The surface this nanobody covers on its target, a group-specific protein from Vagococcus, spans several strands, a neighboring helical stretch and the loop leading into it. Leucine and phenylalanine side chains give it a hydrophobic character, with polar and charged residues alongside.

Target sequence: MLTQAKVAGTVILNQENGHKKFLVKKEHDHVEFVMTEVDANYTSLACILNEIRDEVHLNTTDMDLVELTNINVGNVKMPLFVFSLDEEKNNLSFEQEQFTWEEPSTLREVLQNFQISGVPYLS

Starting nanobody: EVQLVESGGGLVQPGRSLTLSCAASGSLDSDDIVGWYRQAPGKQRELVAAIDTGRTFYADSVKGRFTISRDNAKNSIYLQMNSLRPEDTALYYCARYEDRYDGDLYWGQGTQVTVSS

Co-folded model of the target and the binder:
Amino acid sequence: MLTQAKVAGTVILNQENGHKKFLVKKEHDHVEFVMTEVDANYTSLACILNEIRDEVHLNTTDMDLVELTNINVGNVKMPLFVFSLDEEKNNLSFEQEQFTWEEPSTLREVLQNFQISGVPYLS
Amino acid sequence: EVQLVESGGGLVQPGRSLTLSCAASGSLDSDDIVGWYRQAPGKQRELVAAIDTGRTFYADSVKGRFTISRDNAKNSIYLQMNSLRPEDTALYYCARYEDRYDGDLYWGQGTQVTVSS
């Protein structure tokens, strides 16, 4: 029996003033992590990086990996990759209404909506 | 059951080097993501370095000083730590994510690195 695996991702934006924001995808009236299916020809990491590059239009070559943990979205277990980018080193403007940067205070709400079994350690 | 056993920690002076090793039970698949985390007293655990099929990641605080590598034939993961600083003092954990199988993330018990000035 083959099960289609999924992967989730987010990006911490480090702003020049020391503030941080998080990449989220807007769905109807809630926010969620970026998610995609894992292609059998690619690793989970490669799939989420490609999704961020191709659908969010962020430069993934400058991204660092901050955290890897497991999450549960409903009944589906998947990895969550947390990346980081520096705002001053990247041209981070996008017009796609699907994606936005959110404040760290909303991250706890996002984690609750996904029924996260473990909480990423973000400072 | 997957087990990861870290070694190579110790007490060192600032500016010196250490190599951490991690022995994995079972075969390391080239598609697995492996890495090192650290946790200093009173702080949150943080990712130090990670590697998969050729792409490496490092925390900003260790870039240029630390190098992750893996030897799949020996089921081993390494962290070369150069130019050590007191702020690198922490319990260092090896981590493995089995990407194509059960998708689980595994941790070792850790090895202590202490950099004292």

Residues are numbered sequentially along each chain, not by an antibody scheme. Every structure and binding effect here is computed, and none is measured. Each candidate is made from and compared with the working design, the best so far, which is initially the starting nanobody.

## Candidate 1: R55P

R55, in the binder's CDR2 loop, rests against target L49 and hydrogen-bonds to the backbone of target T60. Does R55P help or hurt?

Prediction: It hurts. Proline only grazes target L45 and L49, although binder W107 gains contact with target V119. Proline's rigid ring may constrain the loop unfavorably.

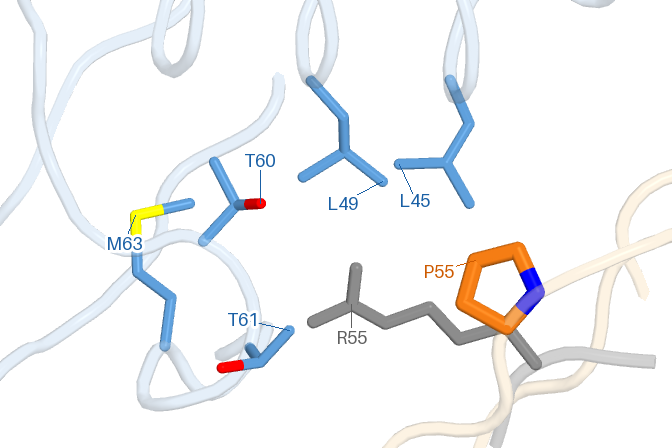
R55P near target L45, L49 and T60, with the old side chain gray, the new one orange and target residues blue. Dashes in these pictures mark polar contacts in a single prediction; the description keeps to bonds found in a majority of the models.

## Candidate 2: R55F+D104Y

Binder R55 meets target L49 and T60, while D104 in CDR3 forms a salt bridge with target K77. Does R55F+D104Y compromise binding relative to the working design?

Prediction: Yes, severely. The complex cannot be modelled reliably, so there are no new contacts to read. Tyrosine cannot keep the salt bridge, but either mutation could contribute.

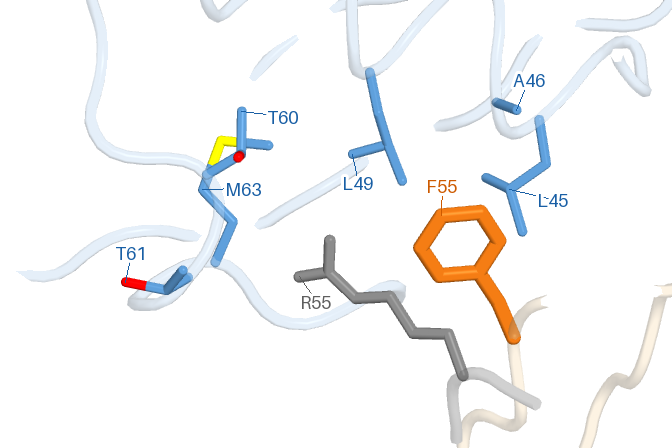
R55F with target L45, L49 and T60.

## Candidate 3: I33N

I33 in CDR1 nestles against target L45, L68 and F81. True or false: I33N would favor binding.

Prediction: False; it would strongly disfavor binding. No dependable bound arrangement emerges. Asparagine is close to isoleucine in size, so the likely problem is a polar amide facing hydrophobic side chains that offer it no hydrogen bonds.

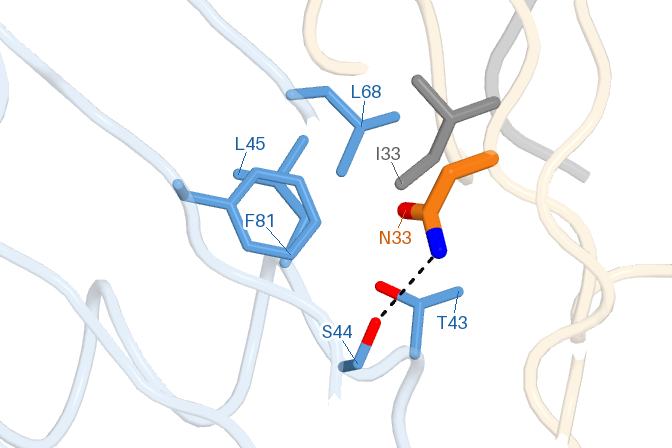
I33N with target L45, L68 and F81.

## Candidate 4: R55G+Y97F

Binder R55 contacts target L49 and T60, and Y97 in CDR3 lies against target L68 and P79. Does R55G+Y97F help or hurt?

Prediction: It hurts badly. The nanobody's placement becomes uncertain. Glycine may loosen CDR2, while phenylalanine removes the hydroxyl from binder position 97, and their effects cannot be separated here.

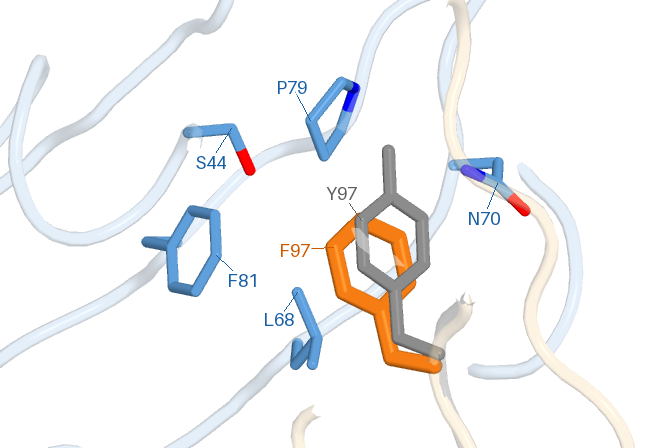
Y97F with target L68, P79 and F81.

## Candidate 5: D104H

Binder D104 pairs its negative charge with target K77. Does D104H compromise binding?

Prediction: Yes, it does. Histidine merely brushes target N70, and the salt bridge is gone. Hydrogen bonds from binder Y37 to target E67 and from binder R100 to the backbone of target A40 also disappear. A mostly neutral ring is probably a poor partner for lysine.

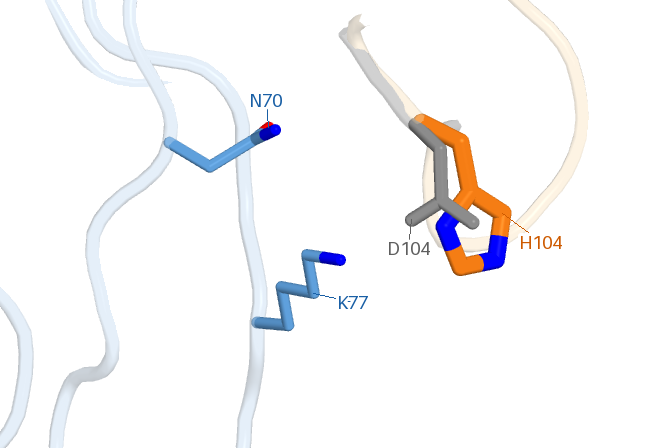
D104H with target N70 and K77.

## Candidate 6: S30D

S30 in CDR1 has no lasting contact with the target. True or false: relative to the working design, S30D would favor binding.

Prediction: False; binding would be about the same. Aspartate finds no partner either, which probably explains the tolerance. Binder R100 loses its hydrogen bond to target A40 at no evident cost. The working design keeps S30.

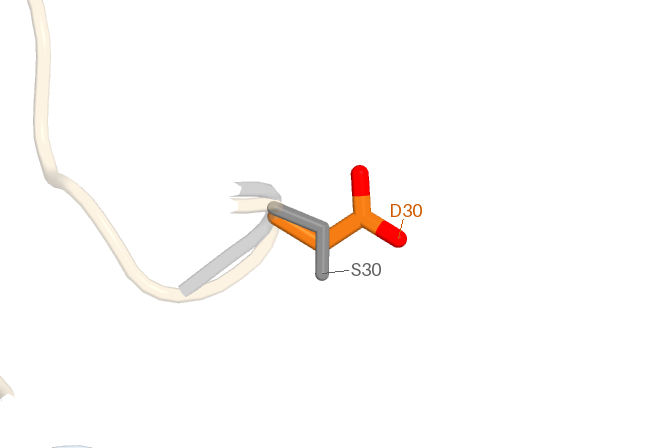
S30D, with no target residue close enough to draw.

## Candidate 7: Y97L

The ring of binder Y97 leans on target L68 and P79. Does Y97L help or hurt?

Prediction: It helps, and Y97L enters the working design. Leucine settles against target F81. Elsewhere, binder L47 meets target L68, binder D52 hydrogen-bonds to target T43 and binder D102 reaches target K77, while binder R100 loses its bond to target A40. A wholly nonpolar side chain may seat better in this hydrophobic patch.

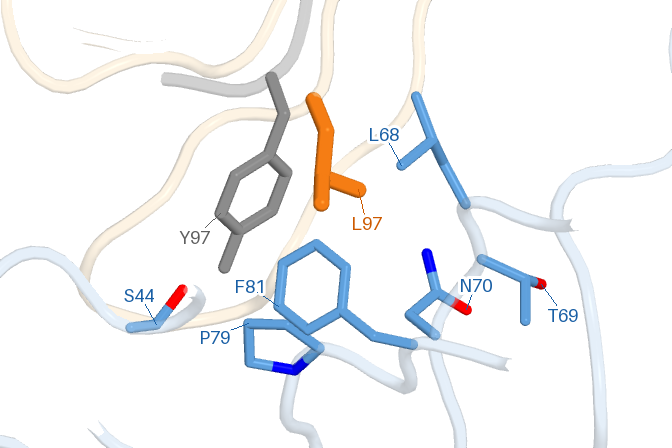
Y97L with target L68, P79 and F81.

## Candidate 8: R100Y+D104Q

Binder R100 now only skims target A5 and A40, and binder D104 holds its salt bridge to target K77. Does R100Y+D104Q compromise binding?

Prediction: Yes, greatly. Tyrosine rests on target A40 and glutamine hydrogen-bonds to target K77, while binder D52 loses its bond to target T43. Trading a charge pair for a neutral hydrogen bond is plausibly costly, though the tyrosine may share the blame.

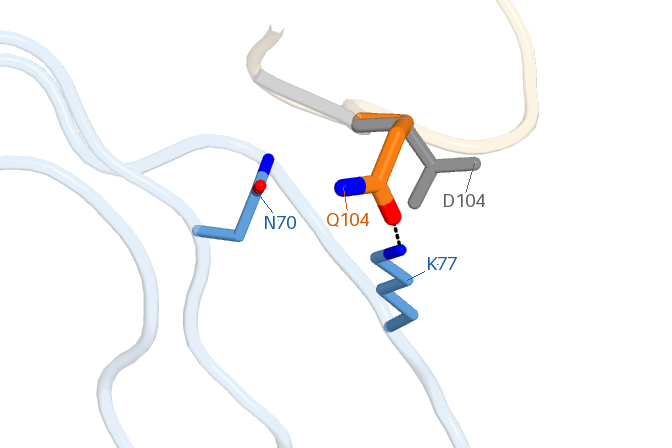
D104Q with target N70 and K77.

## Candidate 9: R55V

Binder R55 still touches target L49 and bonds to the backbone of target T60. True or false: R55V would favor binding.

Prediction: False; binding would be essentially unaffected. Valine makes no persistent contact, and binder F57 parts from target L45. The arginine's contacts therefore seem dispensable, suggesting that proline's earlier penalty has more to do with loop shape. R55V is not carried forward.

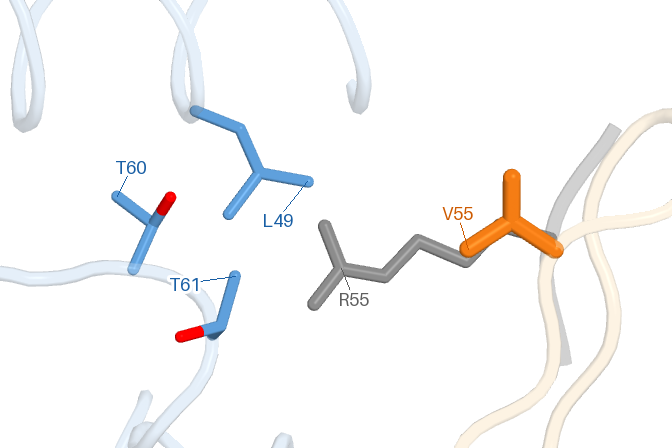
R55V with target L49, T60 and T61.

## Candidate 10: D52H+R55V

D52 in CDR2 hydrogen-bonds to target T43 and touches target L45, while binder R55 reaches target L49 and T60. Does D52H+R55V help or hurt?

Prediction: It hurts. Histidine lies against target T43 and L45 without the hydrogen bond, and valine again finds no partner. Since R55V alone is roughly neutral, D52H is the likely cause, through the lost bond or its added bulk.

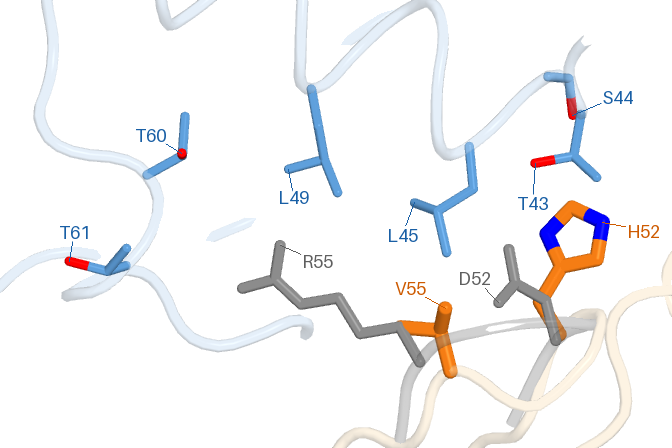
D52H+R55V with target T43, L45, L49 and T60.

## Candidate 11: F57N

F57 in CDR2 covers target L45 and L65. Does F57N compromise binding relative to the working design?

Prediction: Yes, by a wide margin. Modelling yields no trustworthy complex. A small polar amide presumably cannot replace a broad nonpolar ring in shielding these leucines from water.

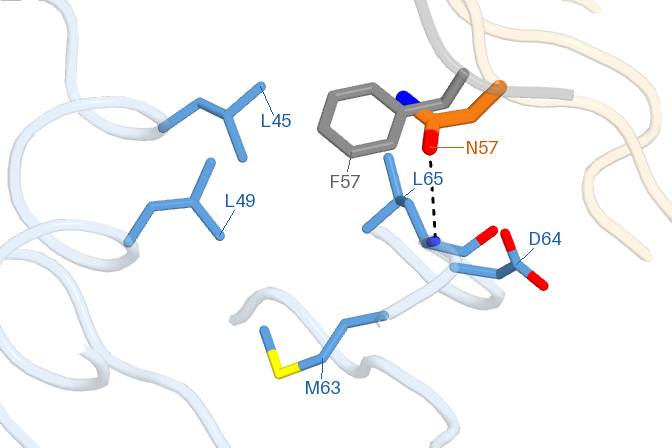
F57N with target L45, L49 and L65.

## Candidate 12: D104Y

Binder D104 is the charge partner of target K77. True or false: D104Y on its own would favor binding.

Prediction: False; it would disfavor binding. Tyrosine lies along target N70 and K77, and the nanobody shifts. The backbone of binder L105 gains a hydrogen bond to target N70, but binder Y37 loses hold of target E67, as binder L47 does of target L68. The new contacts apparently cannot repay these losses and the missing salt bridge.

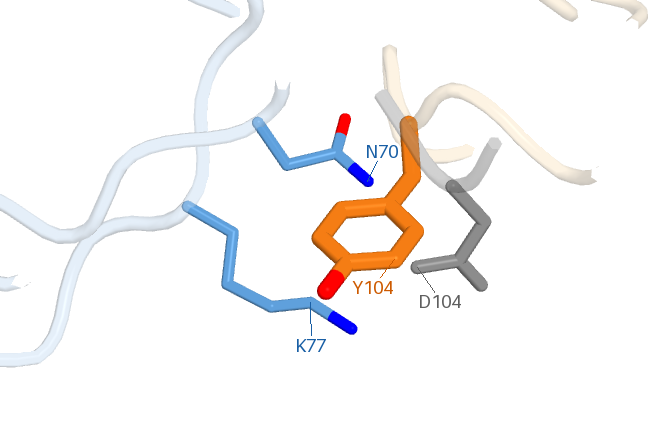
D104Y with target N70 and K77.

## Candidate 13: L97W

Binder L97 sits against target F81. Does L97W help or hurt?

Prediction: It hurts. Tryptophan contacts target L68 and P79 instead of F81, as the original tyrosine does. Binder L47 leaves target L68, and binder D52 loses its bond to target T43. The double ring may be too large to seat as leucine does.

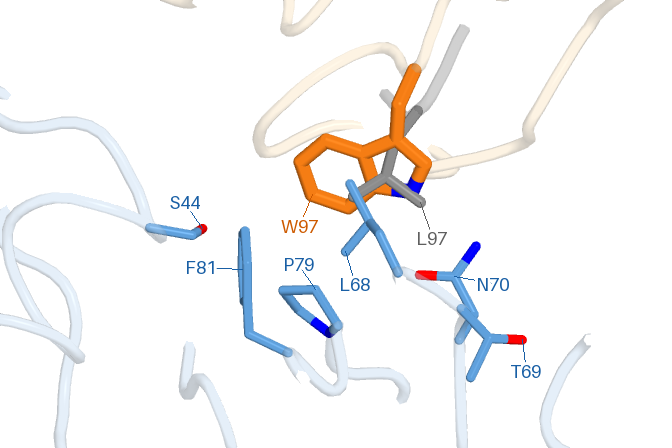
L97W with target L68, P79 and F81.

## Candidate 14: D31N+D99Y

Binder D31 scarcely reaches target T43. D99 in CDR3 fits against target T43 and S44, hydrogen-bonding to the serine's backbone and side chain. Does D31N+D99Y compromise binding?

Prediction: Yes, it does. Asparagine only brushes target A40 and T43. Tyrosine touches target V38, T43 and S44 and bonds to the backbone of target Y42, but the bonds to the serine vanish. Their loss is a plausible cause, although neither mutation is tested alone.

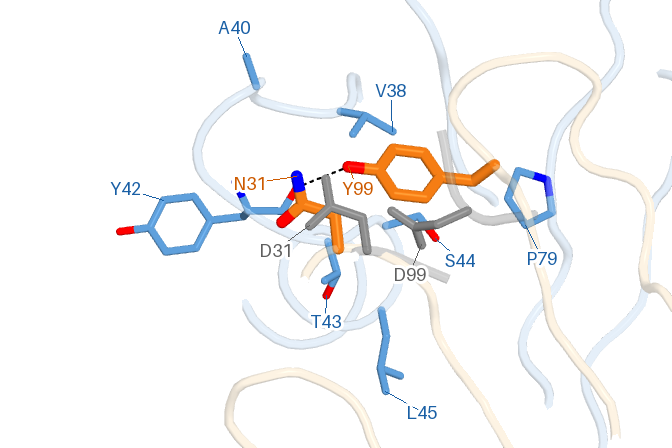
D31N+D99Y with target V38, Y42, T43 and S44.

## Candidate 15: D31F

D31 in CDR1 makes only glancing contact with target T43. True or false: relative to the working design, D31F would favor binding.

Prediction: True, and D31F joins Y97L in the working design. Phenylalanine spreads across target N41, Y42 and T43, and binder L97 adds contacts with target L68, T69 and P79. The ring probably buries loop surface that the short aspartate leaves exposed.

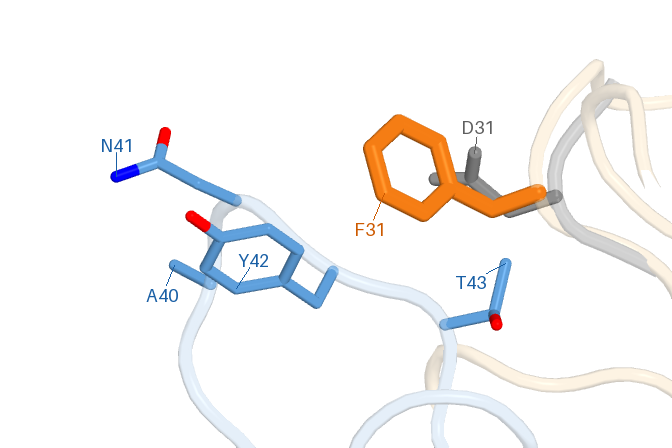
D31F with target N41, Y42 and T43.

## Candidate 16: I33W+D52Y

Binder I33 fits against target L45, L68 and F81. Binder D52 touches target L45 and T43, hydrogen-bonding to the latter. Does I33W+D52Y help or hurt?

Prediction: It hurts severely. The nanobody can no longer be placed with confidence. Two large rings may overcrowd the area around target L45, but their separate effects are unknown.

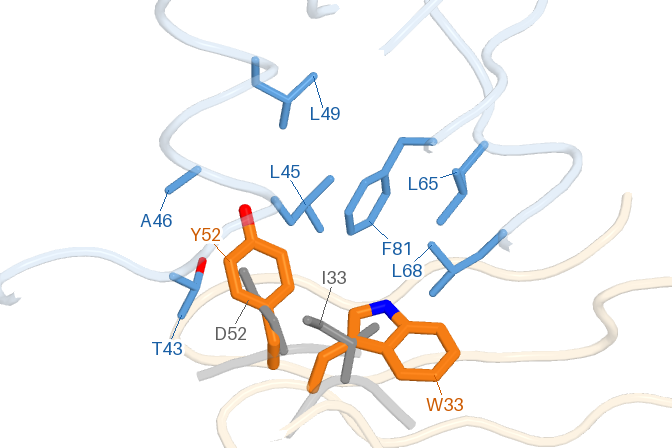
I33W+D52Y with target T43, L45, L68 and F81.

## Candidate 17: D102V+L105N

In CDR3, D102 rests against target K77, and L105 lightly touches target L68, T69 and N70. Does D102V+L105N compromise binding?

Prediction: Yes, heavily. Valine meets target N70 and K77, asparagine makes no stable contact, and binder F31 loses its hold on target N41, Y42 and T43. Removing a charge near the lysine and a hydrophobic side chain near the strand may unsettle the wider interface. The contacts do not reveal which matters more.

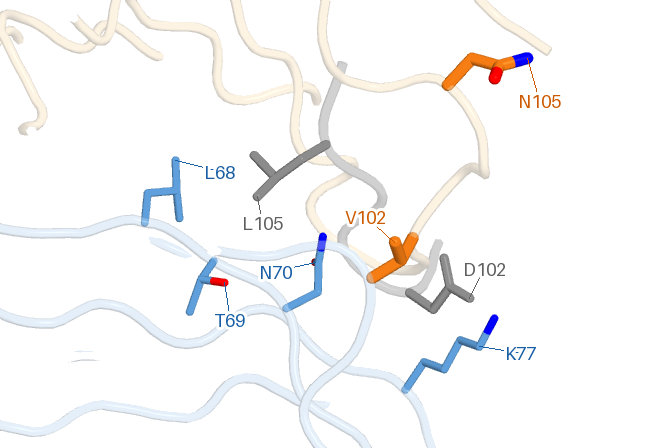
D102V+L105N with target L68, T69, N70 and K77.

## Candidate 18: L97F+G103Y

Binder L97 contacts target L68, T69, P79 and F81, while G103 in CDR3 hydrogen-bonds through its backbone to target N70. True or false: L97F+G103Y would favor binding.

Prediction: True, and both mutations are kept. Phenylalanine retains leucine's partners, and tyrosine preserves the backbone bond while covering target K77, M78 and P79. New hydrogen bonds link the backbone of binder D102 to target K77 and binder D104 to target N70, though binder Y37 loses its bond to the backbone of target L68. Extra buried surface may explain the gain, but neither mutation can take sole credit.

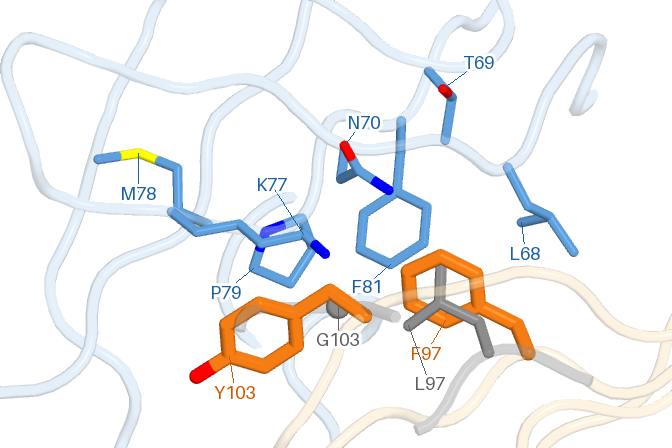
L97F+G103Y with target L68, N70, K77, M78, P79 and F81.

## What this target wants from a binder

The best design overall is candidate 18. It differs from the start by D31F+Y97F+G103Y and is predicted to bind far better, with a confidently modelled interface.

Final sequence: EVQLVESGGGLVQPGRSLTLSCAASGSLDSFDIVGWYRQAPGKQRELVAAIDTGRTFYADSVKGRFTISRDNAKNSIYLQMNSLRPEDTALYYCARFEDRYDYDLYWGQGTQVTVSS

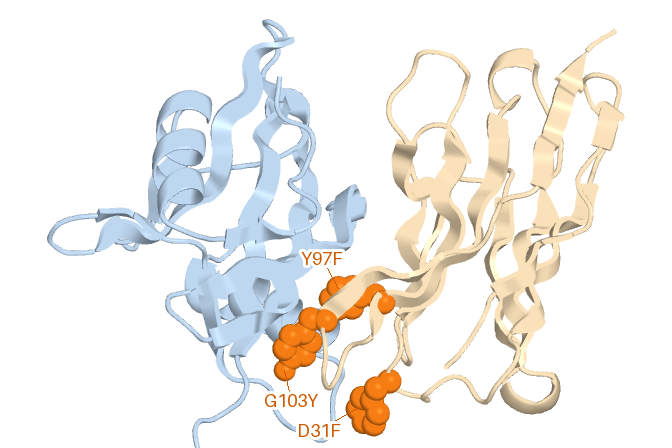
The whole final complex, with the target pale blue, the binder pale orange and side chains that differ from the start as orange spheres.

The predictions favor nonpolar cover for target L45, L65, L68 and F81, supplied by binder I33, F57 and position 97. There, leucine fares better than tyrosine or tryptophan, and phenylalanine does well alongside G103Y. Aromatic side chains extend the interface, with binder F31 on the target loop from N41 to T43 and binder Y103 on the target strand from K77 to P79.

They also favor aspartate at binder position 104, paired with target K77. Evidence from combined mutations supports keeping binder D52 and D99, which hydrogen-bond to target T43 and S44 respectively. Binder position 30 tolerates aspartate, and position 55 tolerates valine.

In the binder, the predictions argue against asparagine at 33 or 57, proline at 55 and loss of the charge at 104. They also disfavor placing large rings at both 33 and 52, and combining valine at 102 with asparagine at 105.